Scientist: How does a binder cover exposed hydrophobic side chains when lysines and an arginine lie beside them? That is the problem at this site on the beta-lactamase hydrolase-like protein phosphatase-like domain-containing protein from Alphaproteobacteria.

The target sequence is: MDIRRIDDRFAVSPQITPADVERLAAEGFTTIVCNRPDSEEAGQPTSVAIAKAAKQAGLDFHLIAVSGGAFPETAVARFRGVRQAADGPVLAYCRTGTRSITLETLANPENRSIDDRLSRAAAAGYDLSALRETLVCEEN

The starting minibinder, 88 residues long, is: QSSEEIKRLLIRIVYRALERGKKEKLKQLFKDTGEVFLDDDDILREFEEKLEKAESKEDFKELVEFMFRNINSNNFYQLYMQFKGMFQ

Co-folded model of the target and the binder:
Amino acid sequence: MDIRRIDDRFAVSPQITPADVERLAAEGFTTIVCNRPDSEEAGQPTSVAIAKAAKQAGLDFHLIAVSGGAFPETAVARFRGVRQAADGPVLAYCRTGTRSITLETLANPENRSIDDRLSRAAAAGYDLSALRETLVCEEN
Amino acid sequence: QSSEEIKRLLIRIVYRALERGKKEKLKQLFKDTGEVFLDDDDILREFEEKLEKAESKEDFKELVEFMFRNINSNNFYQLYMQFKGMFQ
Repeated sequence: MDIRRIDDRFAVSPQITPADVERLAAEGFTTIVCNRPDSEEAGQPTSVAIAKAAKQAGLDFHLIAVSGGAFPETAVARFRGVRQAADGPVLAYCRTGTRSITLETLANPENRSIDDRLSRAAAAGYDLSALRETLVCEEN
Repeated sequence: QSSEEIKRLLIRIVYRALERGKKEKLKQLFKDTGEVFLDDDDILREFEEKLEKAESKEDFKELVEFMFRNINSNNFYQLYMQFKGMFQ
């Protein structure tokens, strides 16, 4: 399990398994967000299998799937809403964590500057520098 | 209307899955989503009894109607997306 922490309230990860969910609960996470559509790859754990494990471990679960390099405003708004409503730390996952950190950076639930968001992503191992122009446009 | 449209889309996925001979995979997904979204033990038991006996398209339509009567409406879209992801 490869947890990439952005701050004390949010982390991203590559694909997780149902067994990972108990470990996430033990680490104090309260919410899991799946950003990966089902059936992207053979052997991929289903979102419902993760949701079942989450319910059994007492965690909230949300499916906000994105693909094809697209980040619809509705998905970004849902992601922000989940982040703002969460009672504790949130773990978001996709195949590599990249879509999840991209949603976080677009949604900006902690209301951070562009530089701060890109810097935190980089510290967690995600180069989102190509997103800068989009973030500048959305601020204007 | 958003809830009625989501229900209609879900019924369409269910009917298509049945037409494609995917009944057992469909039943497993109903079982799994019932465990996720039905919080009351008596309601879950009733759902699972209906699920075990389901054979016709009308039986499976009733399972969808049952879920929409008994789950929190905030979960309708997630329910739909999990069926869509498994059968499209």

Colleague: Structures and binding outcomes here are all computed, with no experimental backing. Binder helix 2 and the following loop meet target Val48, Ala51, Lys52 and Lys55, while helix 5 meets target Thr46, Val48, Phe61, Leu63 and Arg78. Each step makes substitutions in the best binder so far, the reference, and is judged against it.

Scientist: Does T33I with F37Q retain, exceed or fall short of the starting binding?

Colleague: It is predicted to retain it, so the reference stays. Before and after, binder positions 33 and 37 only graze target Val48 and Lys55, respectively, which may explain their tolerance. Binder Gln82 loses its packing against that valine without evident cost.

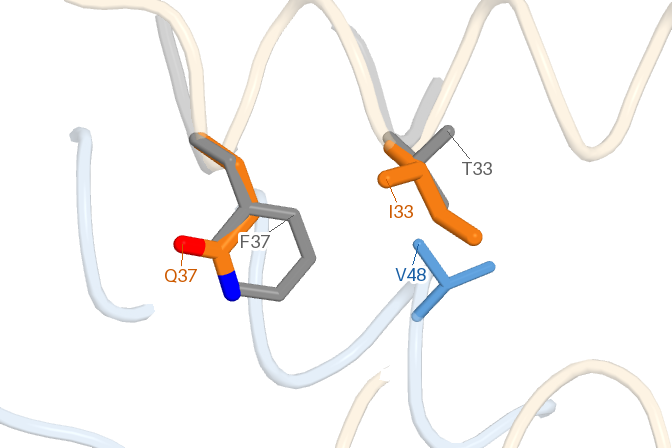
T33I and F37Q near target Val48, with old side chains gray, new ones orange and target residues blue. In every panel, a dashed line is a polar contact in that particular model; some don't hold up in repeat predictions, and the text doesn't count them.

Scientist: What's the binding verdict on E35M with Y77R?

Colleague: Unfavorable: much weaker predicted binding, with no reliable placement. Binder Glu35 can no longer form its salt bridge to target Lys52, and a positive charge replaces Tyr77 beside target Arg78. Either could be responsible.

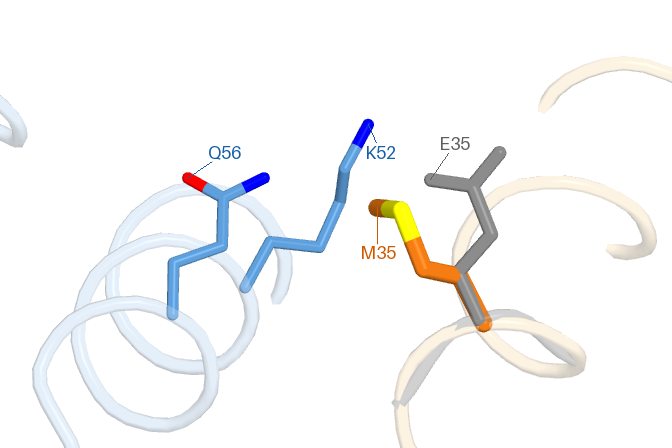
E35M laid onto the earlier pose, near target Lys52 and Gln56.

Scientist: Does F37W with Q82F bind less or more avidly?

Colleague: About equally avidly in the model, so neither is kept. Binder Trp37 only brushes target Lys55. Binder Phe82 reaches beyond target Val48 to Ser47, Phe61 and Leu63. Losses may offset that: binder Gln78 leaves target Phe61, and binder Glu35 loses its backbone hydrogen bond to target Lys55.

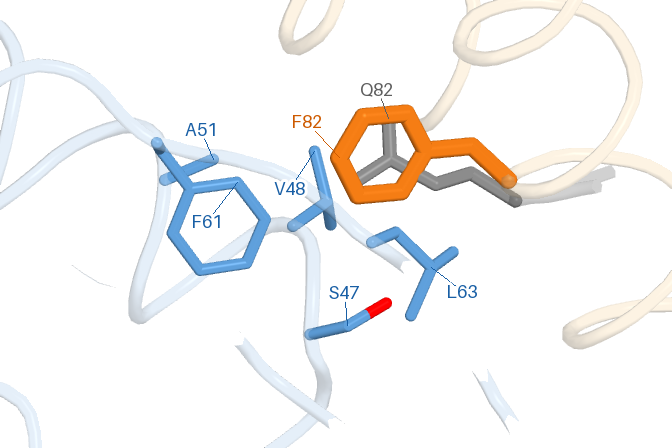
Q82F among target Ser47, Val48, Ala51, Phe61 and Leu63.

Scientist: With V36A and Q78V, does the binder hold on as well as before?

Colleague: No, it is expected to hold far less well, and its position is uncertain. In the reference, binder Val36 rests on target Ala51 and Lys52, and binder Gln78 on target Phe61 and Leu63. Both replacements are shorter and may not reach.

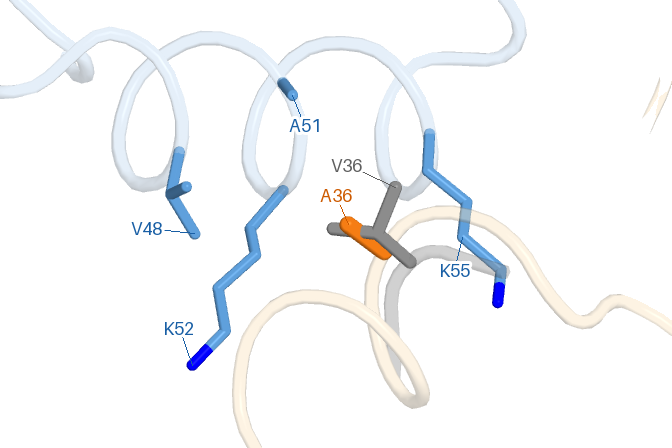
V36A beside target Val48, Ala51, Lys52 and Lys55.

Scientist: How does D32E with E35D measure up to the reference?

Colleague: Its predicted binding falls far short, with no dependable pose. Binder Asp32 and Glu35 both form salt bridges with target Lys52 in the reference. The swap preserves charge, so side-chain length probably matters at one position at least.

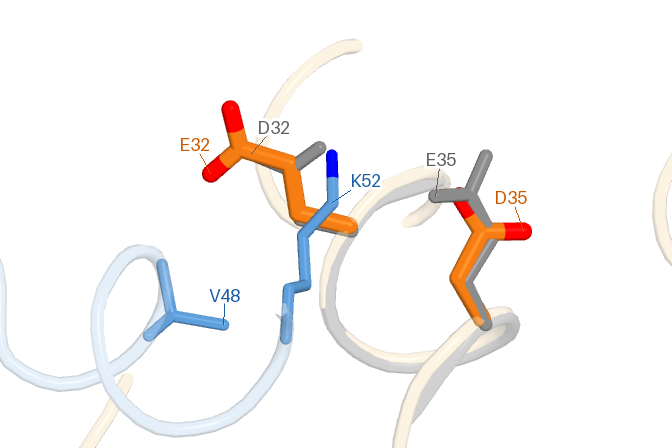
D32E and E35D laid onto the earlier pose, near target Val48 and Lys52.

Scientist: What's the verdict on L29I alone?

Colleague: Unfavorable: weaker computed binding, and no clear docking. Binder Leu29 lies against target Val48. Isoleucine is similarly hydrophobic but branches nearer the backbone, suggesting that shape or helix preference matters here.

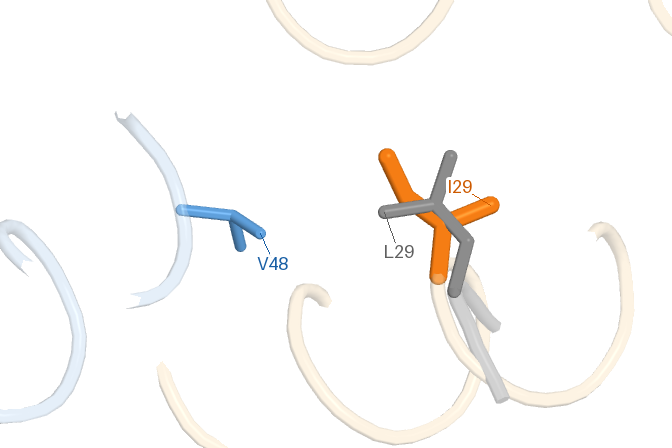
L29I beside target Val48.

Scientist: Does Y77E bind less or more avidly?

Colleague: Far less avidly, by prediction, without a trustworthy pose. Glutamate might seem a natural partner for target Arg78, but binder Tyr77 packs against that residue, and a carboxylate apparently cannot replace the broad ring.

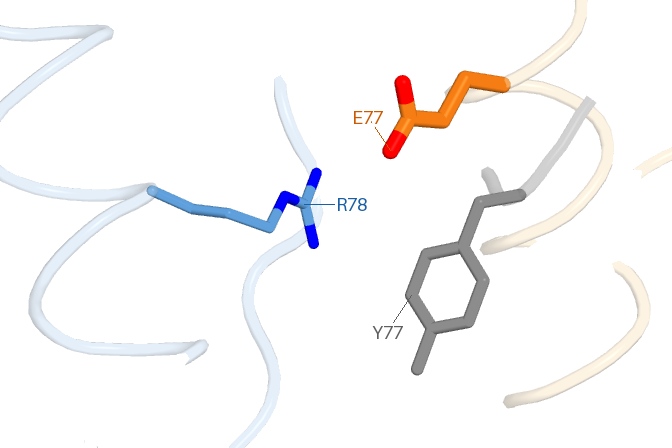
Y77E beside target Arg78.

Scientist: Does L29N with T33W hold on as well?

Colleague: No, its modelled hold is far weaker and its placement unresolved. Asparagine puts a polar amide where binder Leu29 covers target Val48, while tryptophan adds bulk where binder Thr33 only skims it. Lost packing and crowding are both plausible.

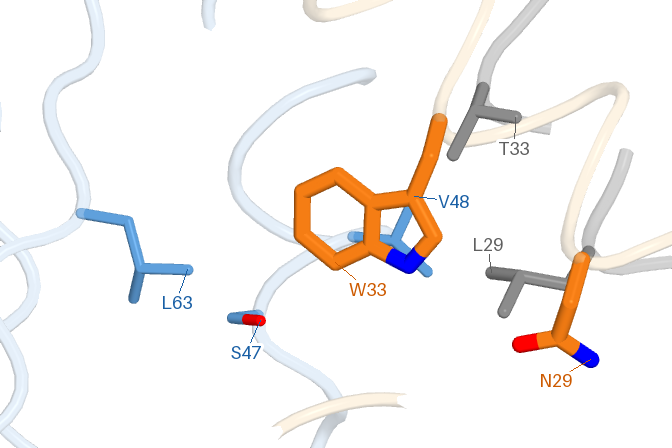
T33W and L29N near target Ser47, Val48 and Leu63.

Scientist: Does L29I with L38E match, exceed or trail the reference?

Colleague: It trails far behind in predicted binding, with no settled pose. L29I already hurts alone, and the larger drop suggests an added cost from replacing binder Leu38. That loop residue hardly meets target Lys55, so its contacts don't explain why.

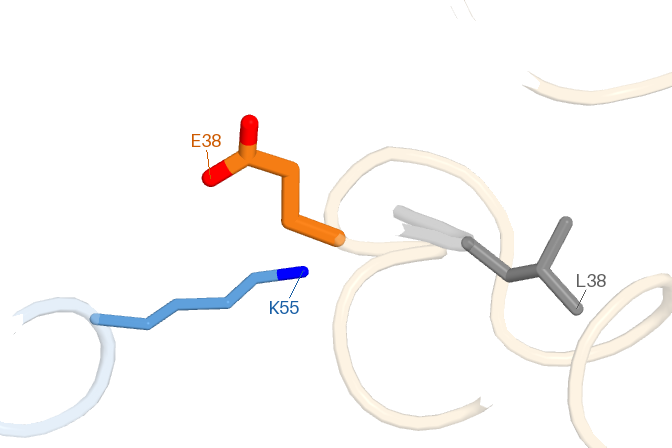
L38E laid onto the earlier pose, near target Lys55.

Scientist: What's the binding verdict on D39W?

Colleague: Unfavorable: far weaker in the prediction, which cannot place the binder reliably. Binder Asp39 forms a salt bridge from the loop to target Lys55. Losing that charge, or accommodating a bulky ring, probably accounts for the drop.

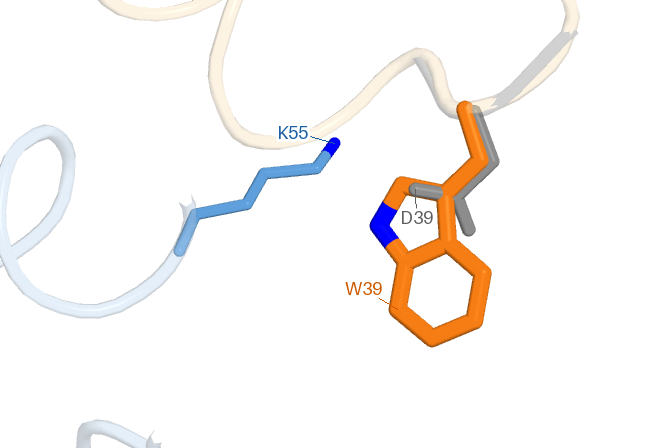
D39W laid onto the earlier pose, near target Lys55.

Scientist: Is L38Y with Y77E less or more avid?

Colleague: Much less avid, as computed, again without a credible pose. Y77E removes the ring against target Arg78 and is very damaging alone, so this says little about tyrosine at binder position 38.

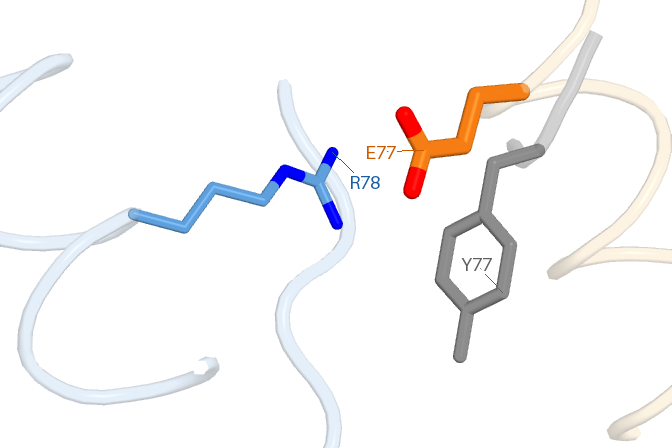
Y77E next to target Arg78.

Scientist: Does D32L with Q82L keep its hold?

Colleague: No, the predicted hold is far poorer and the arrangement uncertain. Binder Asp32 and Gln82 both touch target Val48, which might suit leucine, but D32L also removes a salt bridge to target Lys52. Their effects cannot be separated.

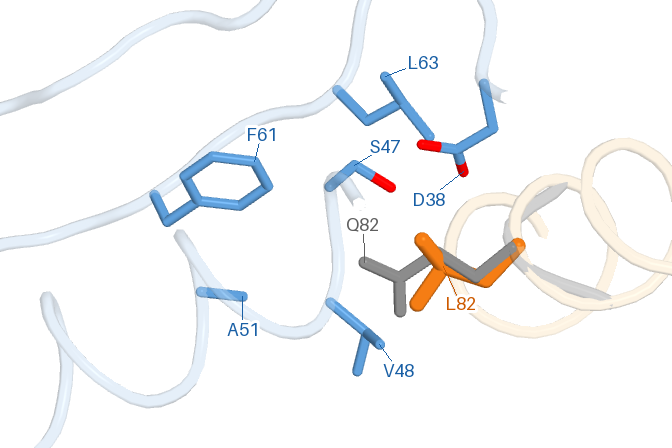
Q82L laid onto the earlier pose, near target Val48, Phe61 and Leu63.

Scientist: Does M86Q retain, exceed or fall short of the reference's binding?

Colleague: It exceeds it in the prediction and becomes the reference. Binder Met86 packs against target Thr46, whereas Gln86 only brushes target Ser39, Thr46 and Val48. An amide may suit this partly polar edge, though the contacts don't clearly explain the gain.

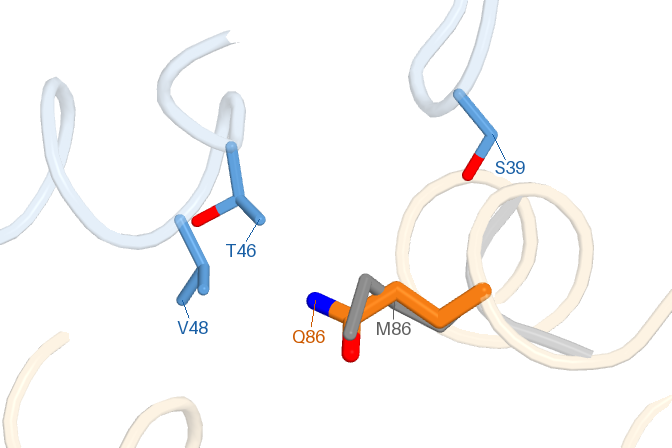
M86Q near target Ser39, Thr46 and Val48.

Scientist: What's the verdict on M81E with Q82M?

Colleague: Favorable: much stronger predicted binding, and both are carried forward. Binder Glu81 packs against target Leu63, which Met81 only grazes. Binder Met82 gives up glutamine's hydrogen bond to target Ser47 but covers Phe61 as well as Val48. Meanwhile, binder Gln78 trades its packing against target Phe61 for hydrogen bonds to the backbone of Phe61 and Leu63. Flexible methionine plausibly suits this hydrophobic patch, but neither substitution is tested alone.

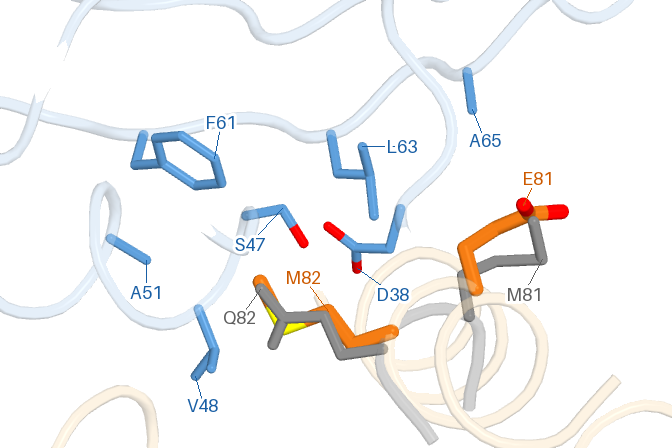
Q82M and M81E near target Ser47, Val48, Phe61 and Leu63.

Scientist: Does E35I with M82A bind less or more avidly?

Colleague: Far less avidly in the model, with no convincing placement. Binder Ile35 cannot form a salt bridge with target Lys52, and binder Ala82 is probably too short to span target Val48 and Phe61. Both contacting helices may lose their grip.

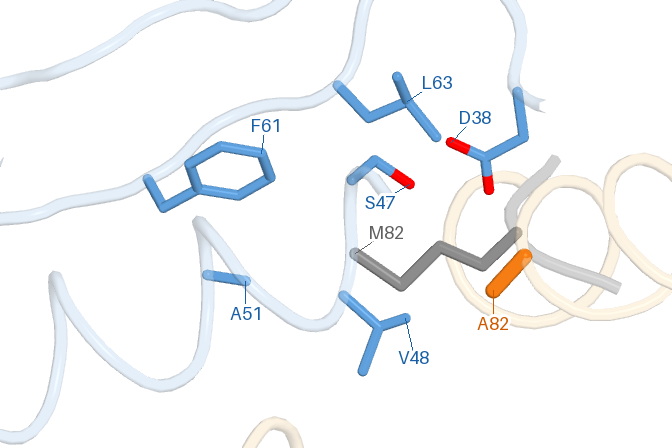
M82A near target Val48, Ala51, Phe61 and Leu63.

Scientist: With L29Y and Q78I, does it hold on as well?

Colleague: No, far less well, by prediction. Binder Tyr29 still meets target Val48, but binder Ile78 rests on target His62, its side chain unable to hydrogen-bond to the strand. Binder Met82 gains target Leu63, while binder Gly85 loses a backbone hydrogen bond to target Ser39. The lost bonds may outweigh the added packing.

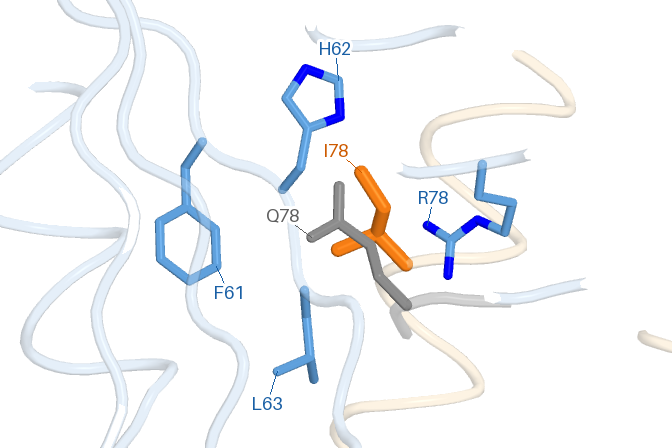
Q78I near target Phe61, His62, Leu63 and Arg78.

Scientist: Where does Y77Q with Q78Y stand against the reference?

Colleague: Its computed binding falls far short. Binder Tyr78 hydrogen-bonds to target His62 and packs against it and Leu63, replacing the bonds to the strand backbone. Binder Gln77 makes no lasting contact, so lost packing against target Arg78 may again contribute.

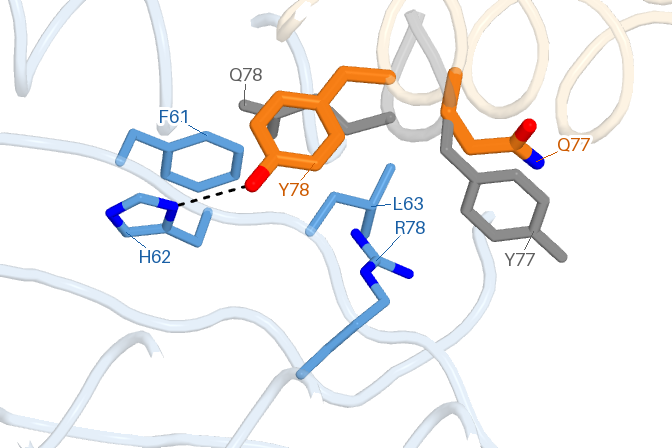
Q78Y and Y77Q near target Phe61, His62, Leu63 and Arg78.

Scientist: What's the binding verdict on D32E with Q78M?

Colleague: Favorable: stronger predicted binding, making this the reference. Binder Glu32 stays against target Val48 but loses the salt bridge to Lys52. Binder Met78 packs against target Phe61 and Leu63 instead of bonding to their backbone. Binder Glu81 leaves that leucine for a salt bridge with target Arg78, and binder Leu38 gains a backbone hydrogen bond to target Lys55. These gains seem to outweigh the losses, though the credit belongs to the pair.

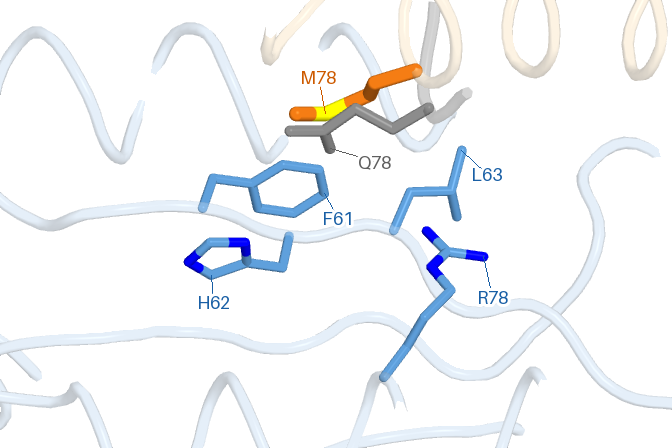
Q78M near target Phe61, His62, Leu63 and Arg78.

Scientist: Which design is best overall?

Colleague: The one carrying D32E, Q78M, M81E, Q82M and M86Q. Its interface is confidently modelled, and its predicted binding is far better than at the start.

Its sequence is: QSSEEIKRLLIRIVYRALERGKKEKLKQLFKETGEVFLDDDDILREFEEKLEKAESKEDFKELVEFMFRNINSNNFYMLYEMFKGQFQ

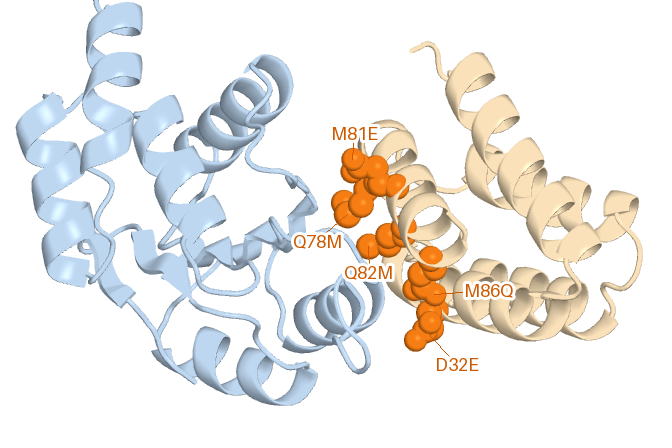
The final complex, with the target pale blue, the binder pale orange and side chains that differ from the start as orange spheres.

Scientist: What does this target want from a binder?

Colleague: The predictions favor flexible hydrophobic packing bordered by acids. Binder Met78 and Met82 together cover target Val48, Phe61 and Leu63, while binder Leu29, Glu32 and Val36 lie against the target helix. Binder Glu35, Asp39 and Glu81 pair with target Lys52, Lys55 and Arg78, respectively. The binder also does best with tyrosine at 77 against that arginine, and glutamine over methionine at 86.

Single substitutions argue against isoleucine at binder position 29, tryptophan at 39 and glutamate at 77. Paired ones suggest, less firmly, avoiding a shorter or uncharged residue at 35, alanine at 36 or 82, and beta-branched or aromatic residues at 78. Matching charge or hydrophobicity appears insufficient unless reach and shape also fit.